Nanobody variants against a PadR family regulator

The surface this nanobody covers is mostly helical and rich in acidic side chains, with nonpolar and basic ones set among them. It belongs to the target, a transcription regulator PadR N-terminal domain-containing protein from the Bacteroidota/Chlorobiota group.

Target sequence: MYICHMYSSELIKGTLKTIVLNLLKEQGRMYGYEITQRVKELTDEKIQITEGALYPTLHSLEKQGQLKTEKEYIGKRVRKYYSLTEEGKVMADERVNEFADFINTMKFLLDLKGGINNA

Starting nanobody: EVQLVESGGGLVQPGGSLRLSCAASGRSISTDFMAWYRQAPGKGRELVAGITAGGTTIYADSVKGRFTISRDNAKNTLYLQMNSLRPEDTAVYYCAARKPFMLYHSPRDPSSYDYWGQGTLVTVSS

The two are predicted to dock like this:
């Protein structure tokens, strides 16, 4: 029996588009497996994106015009790279700003005071 | 009452330059996505340029390399520098603002914008 995540999949599900768009904005183009590995590395393995969650998200973003794809041949295999369109760069900024505002709102709502409450 | 007021339109020769300004009042634009739209006679409104609060820009393909959008949040003002103007750039230019968190609407969708100016006419003709 393996416990693979620090965070529940329900918590991660709502942030996946934001994670993908921001990562591509910072890294440039990436292929799907590379995205999963980079997120795992950056979050000290607290976030491990499954293929079942990632590829539908990539498809949705591509259909919405926020990602574009290009193919590259690695020997006999075709590797599909994803990168941001100009609209995708705009949406990445707006999603990160929304999430930051959400975090601040939730900190206030849940009374998360983080080490400043000294007597 | 929120108002967007454009200025800087006029008649210019092909190859010339114009700078449009959009002065906003009644609301700070600092967190808004701001855009310039244009409408030529007999056509729908189209996005010319947009800019996020963080400074990320988007441009119509027809104006890339010629037009530059910018904002000055301290002056609550949006700008459009238009260089190398062509007759097909002739249109009424509108300033538009949308409040943050419009994640399900493309910046190219004019119905996603909360505020519009009355427009300024740009005519490019010899």
């Amino acid at each position: 029996m393996y416990i693979c995540h620090m965070y529940s999949s329900e918590l991660i599900k709502g942030t996946l588009k934001t994670i993908v768009l921001n990562l591509l904005k910072e890294q440039g183009r990436m292929y799907g497996y590379e995205i999963t590995q980079r997120v795992k590395e950056l979050t000290d393995e607290k976030i491990q994106i499954t293929e079942g969650a990632l590829y539908p998200t990539l498809h949705s973003l591509e259909k919405q015009g926020q990602l574009k794809t290009e193919k590259e041949y690695i020997g006999k295999r075709v590797r599909k790279y994803y990168s941001l369109t100009e609209e995708g760069k705009v949406m990445a900024d707006e999603r990160v700003n929304e999430f930051a505002d959400f975090i601040n709102t939730m900190k206030f709502l849940l009374d998360l005071k983080g080490g400043i409450n000294n007597a | 009452e929120v108002q967007l007021v454009e200025s800087g339109g006029g008649l210019v020769q092909p190859g010339g330059s114009l700078r449009l300004s959009c002065a906003a009042s009644g609301r700070s634009i600092s967190t808004d996505f701001m855009a310039w739209y244009r409408q030529a006679p007999g056509k729908g409104r189209e996005l010319v340029a947009g800019i996020t609060a963080g400074g990320t820009t988007i441009y119509a393909d027809s104006v890339k390399g010629r037009f530059t959008i910018s904002r000055d949040n301290a002056k609550n003002t949006l700008y459009l520098q238009m260089n190398s103007l062509r007759p097909e750039d002739t249109a009424v230019y509108y300033c538009a603002a949308r409040k943050p968190f419009m994640l399900y609407h493309s910046p190219r969708d004019p119905s996603s914008y909360d505020y519009w100016g009355q427009g300024t006419l740009v005519t490019v003709s010899s």

Numbering runs sequentially along each chain, without an antibody scheme. Each candidate makes changes to the parent sequence, meaning the best binder so far. All structures and binding effects here are computed predictions, and none is an experimental finding.

1. Q: Phe33, in the binder's CDR1 loop, rests against target Val90 and Glu94. After Phe33Arg, does predicted binding go down? A: Yes, sharply, and Phe33 stays. The binder can no longer be placed reliably. Despite the nearby acid, this spot probably needs a nonpolar face over Val90.

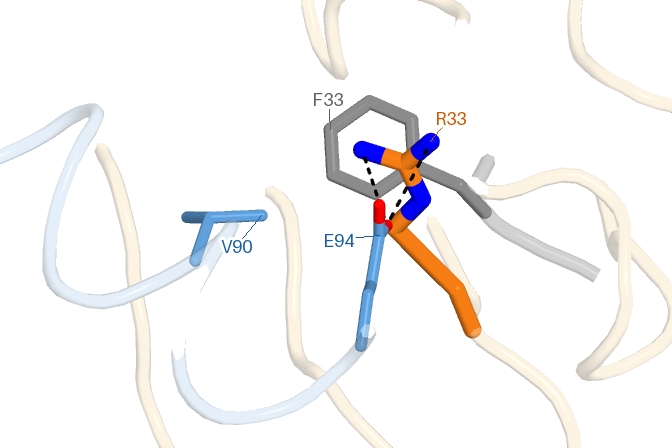
Phe33Arg, with the old side chain in gray, the new one in orange, and target Val90 and Glu94 in blue. Only one of the repeated predictions is pictured each time, with dashes for its possible hydrogen bonds; the description keeps to bonds found in a majority of the models.

2. Q: Leu103 in CDR3 lies against target Glu94, Arg95 and Glu98. Relative to the parent sequence, is Leu103Gly predicted to bind more tightly or more loosely? A: More tightly, and the change is kept. Gly103 only grazes target Met91, but binder Tyr104 now settles onto that methionine. Removing the side chain may let the loop sit more comfortably.

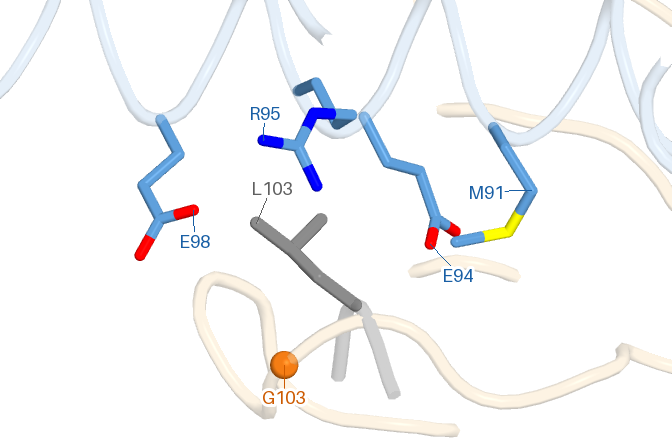
Leu103Gly beside target Met91, Glu94, Arg95 and Glu98.

3. Q: Ile58 in CDR2 contacts target Glu86, Glu87 and Val90. Does Ile58His undermine the parent sequence's modelled binding? A: Yes, severely, so it is dropped. No dependable bound arrangement emerges. A polar ring is probably a poor substitute for the branched hydrocarbon covering Val90.

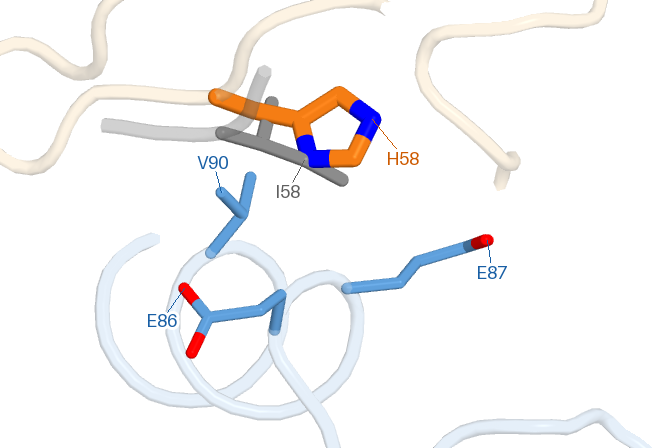
Ile58His with target Glu86, Glu87 and Val90.

4. Q: Thr56 in CDR2 touches target Lys89 and Val90 and hydrogen-bonds to Asp93. With Thr56Phe, does computed binding fall? A: Yes, it falls, and threonine remains. The phenyl ring leans on Asp93 alone. Losing the hydroxyl's bond and the neighboring packing is the likely cost.

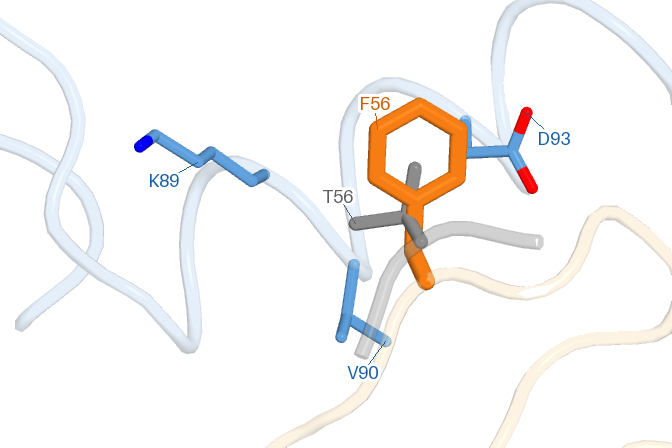
Thr56Phe near target Lys89, Val90 and Asp93.

5. Q: Phe101 in CDR3 sits against target Glu98 and Asp101. Is the Phe101Tyr candidate a tighter or a looser binder? A: Neither; predicted affinity roughly matches the parent sequence, which stands. Tyrosine keeps the packing and adds a hydrogen bond to Asp101, perhaps merely replacing one made with water.

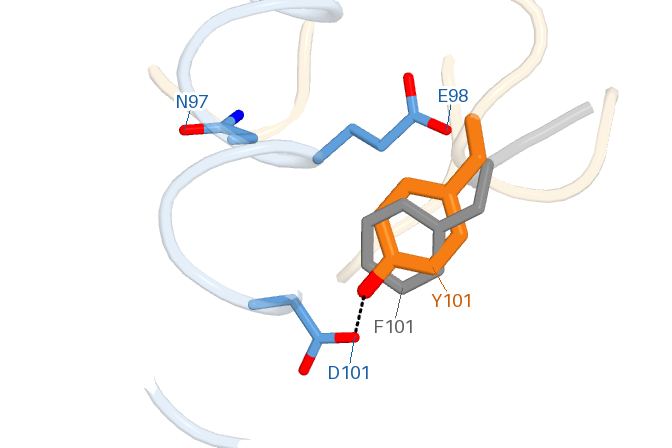
Phe101Tyr alongside target Asn97, Glu98 and Asp101.

6. Q: Tyr59 in CDR2 only brushes target Glu86 in the parent sequence. Does Tyr59His undercut predicted binding? A: No, it keeps pace, though it is not adopted. Histidine makes equally faint contact, suggesting that this side chain contributes little.

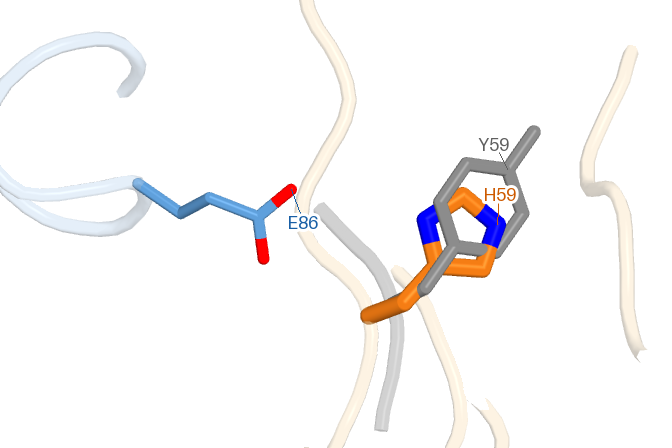
Tyr59His and target Glu86.

7. Q: Binder Ile58 covers target Glu86, Glu87 and Val90, while Ser106 in CDR3 hydrogen-bonds to Glu87. After Ile58Val/Ser106Thr, is binding expected to drop? A: Yes, it drops, and neither change is kept. Val58 no longer reaches Glu87, although Thr106 preserves the hydrogen bond and binder Pro107 gains contact with Val90. The shorter side chain at 58 may be responsible, but the changes are not tested separately.

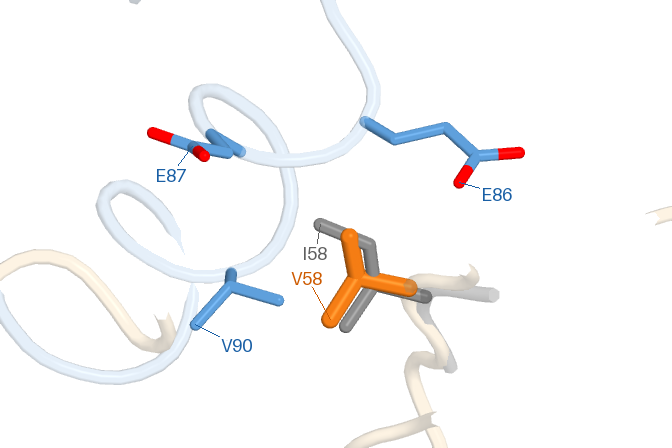
Ile58Val with target Glu86, Glu87 and Val90.

8. Q: Pro100 and Met102 in CDR3 have no lasting contact with the target. Does Pro100Leu/Met102His make a tighter or a looser binder? A: Tighter by prediction, and this becomes the parent sequence. Leu100 nestles against target Glu94, Asn97 and Glu98, while His102 meets Met91 and Glu94 and hydrogen-bonds to the latter. The backbones of binder Leu100 and Gly103 also bond to target Arg95. Together the changes appear to put an idle stretch of loop to work, though their shares are unknown.

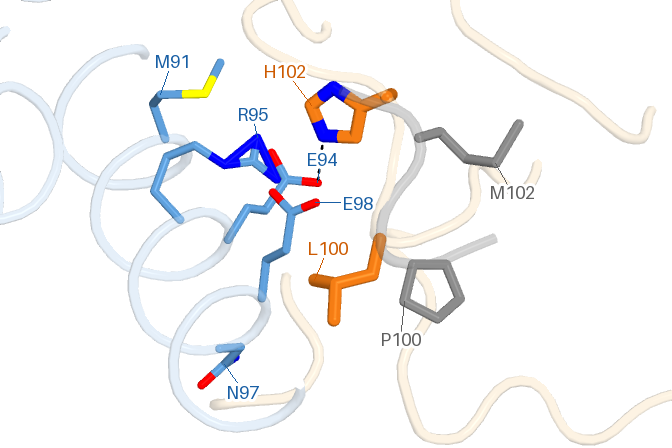
Pro100Leu/Met102His among target Met91, Glu94, Arg95, Asn97 and Glu98.

9. Q: In CDR3, Tyr104 now rests on target Lys17, Met91 and Arg95, and His105 skims Met91. Does Tyr104Trp/His105Ser undermine what the parent sequence does well? A: No, modelled binding holds about even, and the parent sequence is retained. Trp104 keeps those partners and also reaches target Leu21 and Gln66, while Ser105 stays marginal. The contacts do not explain why wider coverage brings no gain.

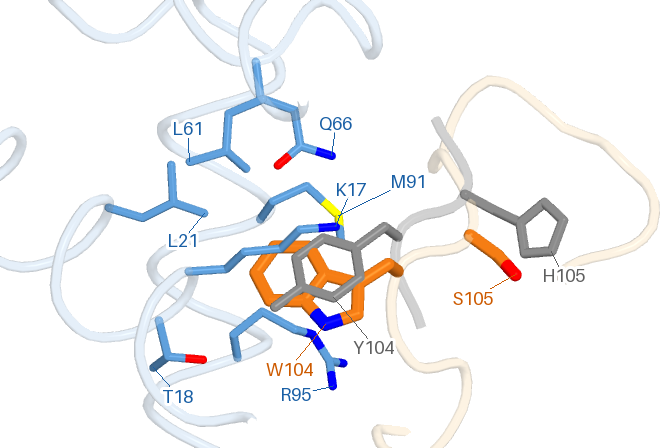
Tyr104Trp/His105Ser with target residues including Lys17, Leu21, Gln66, Met91 and Arg95.

10. Q: Binder Leu100 touches target Glu94, Asn97 and Glu98, and its backbone bonds to Arg95. After Leu100Ser, does predicted binding go down? A: Yes, it goes down, so leucine stays. Serine scarcely reaches Glu94, and binder Tyr104 loses its hold on target Lys17 and Met91. Leucine's bulk seems both to cover the helix and to brace the loop.

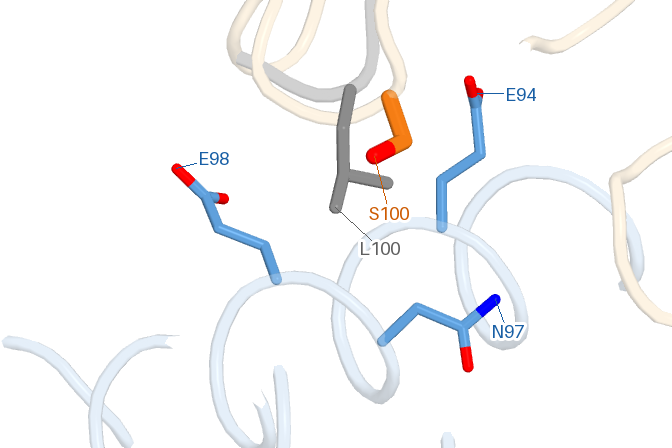
Leu100Ser beside target Glu94, Asn97 and Glu98.

11. Q: Binder Gly103 hydrogen-bonds through its backbone to target Arg95. Is Gly103Tyr expected to bind more tightly or more loosely? A: More loosely, and glycine is retained. Tyr103 contacts target Met91, Glu94, Arg95 and Glu98, hydrogen-bonding to the last, and binder Thr56 gains a bond to target Lys25. However, binder Leu100 loses its Glu94 contact and Arg95 bond, and binder Tyr104 leaves target Lys17. As with leucine here, a large side chain probably makes its contacts at its neighbors' expense.

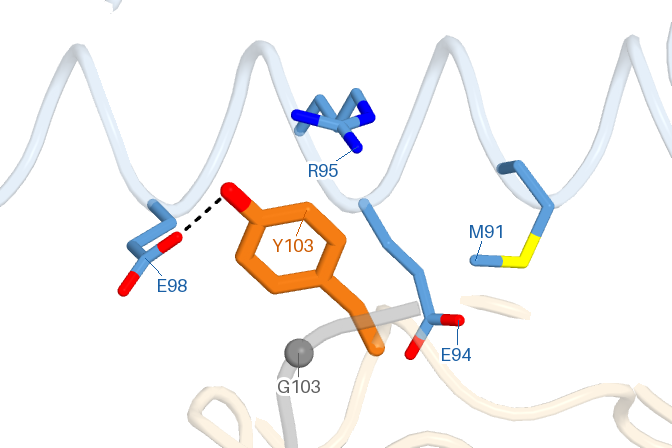
Gly103Tyr, with the old binder laid onto the new pose, near target Met91, Glu94, Arg95 and Glu98.

12. Q: Binder Phe33 covers target Val90 and Glu94, and binder Leu100 engages Glu94, Arg95, Asn97 and Glu98. Does Phe33Lys/Leu100Gly undermine computed binding? A: Yes, heavily, and the pair is discarded. The prediction yields no trustworthy complex. Both changes plausibly hurt, since a positive charge at 33 and a small residue at 100 each fare poorly alone.

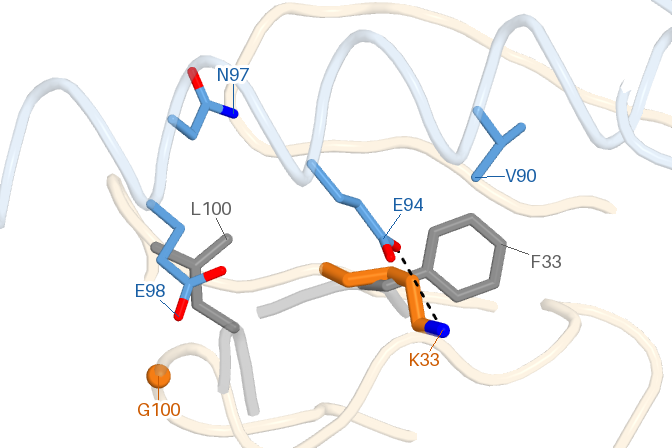
Phe33Lys/Leu100Gly with target Val90, Glu94, Asn97 and Glu98.

13. Q: Gly54 in CDR2 makes only glancing contact with target Asn97. With Gly54Asn, does predicted binding fall? A: No, it rises instead, and the change is carried forward. Asn54 lies against target Asp93 and hydrogen-bonds to Asn97. Its short amide seems to bridge a polar gap that glycine leaves open.

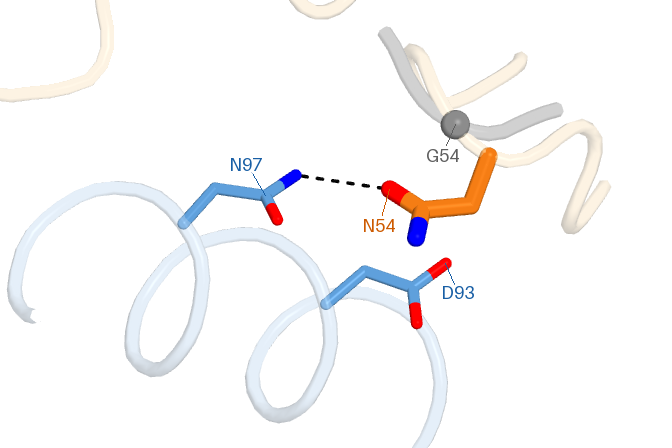
Gly54Asn next to target Asp93 and Asn97.

14. Q: In CDR2, Thr52 touches target Val90 and Asp93 and hydrogen-bonds to the latter, while Asn54 touches Asp93 and bonds to Asn97. Is Thr52Tyr/Asn54Leu a tighter or a looser binder? A: Far looser by prediction, so the parent sequence stands. No reliable placement is found. Crowding by tyrosine and lost hydrogen bonds are plausible causes, but neither change can be singled out.

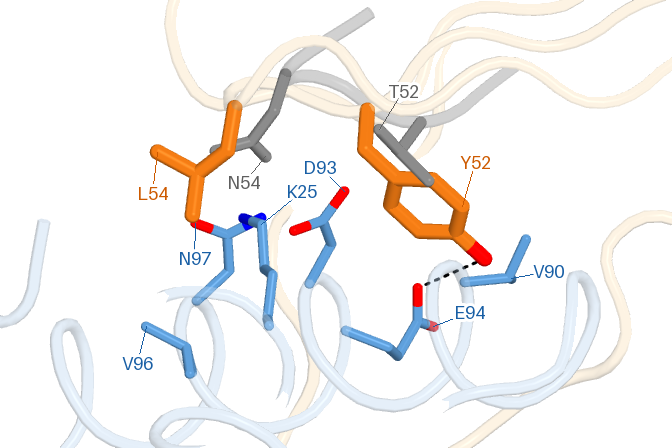
Thr52Tyr/Asn54Leu amid target Lys25, Val90, Asp93, Glu94, Val96 and Asn97.

15. Q: Binder Tyr59 still only grazes target Glu86. Does Tyr59Val erode the parent sequence's modelled binding? A: No, it stays about level, and tyrosine is left in place. Valine hardly meets Glu86 either. Together with the histidine result, this suggests a tolerant position at the rim.

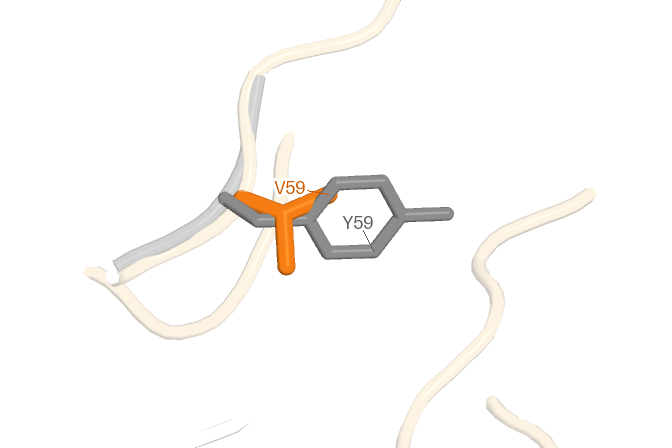
Tyr59Val, with no target residue close enough to be drawn.

The best design overall carries Gly54Asn/Pro100Leu/Met102His/Leu103Gly. It is predicted to bind far better than the start, and its interface is modelled with confidence.

Final nanobody: EVQLVESGGGLVQPGGSLRLSCAASGRSISTDFMAWYRQAPGKGRELVAGITANGTTIYADSVKGRFTISRDNAKNTLYLQMNSLRPEDTAVYYCAARKLFHGYHSPRDPSSYDYWGQGTLVTVSS

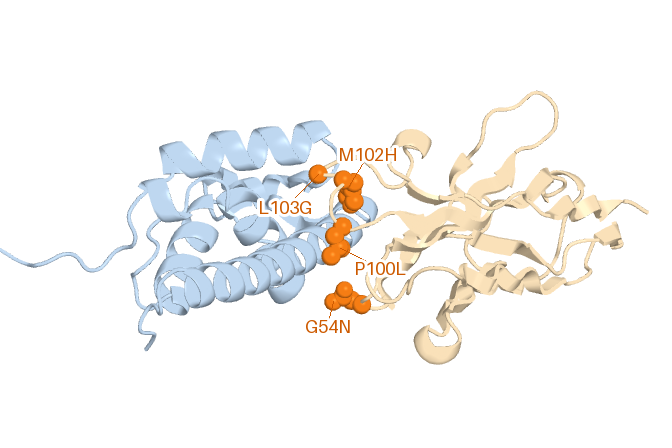
The whole final complex, with the target in pale blue, the binder in pale orange and the side chains that differ from the start as orange spheres.

What, then, does this target want? The predictions favor nonpolar cover around target Val90, supplied by binder Phe33 and Ile58. Beside it they favor compact polar side chains in CDR2: Thr52 and Thr56 hydrogen-bond to target Asp93, and Asn54 to target Asn97. In the final model, binder Lys64, Arg98 and Arg108 also form salt bridges with target Glu86, Glu94 and Glu87 respectively, though no candidate tests their worth.

In CDR3, the predictions favor leucine at 100 together with histidine at 102, glycine at 103, and an aromatic ring at 104 over target Met91. This arrangement brings the loop's backbone into hydrogen bonds with target Arg95. Binder position 59 is tolerant, and 101 accepts phenylalanine or tyrosine.

The predictions argue against a positive charge at binder position 33, however acidic the target looks, and against a polar ring at 58, a small residue at 100, and bulk at 56, 103 or the 52 and 54 pair. Extra contacts alone are a poor guide, especially when they displace those that neighboring residues already make.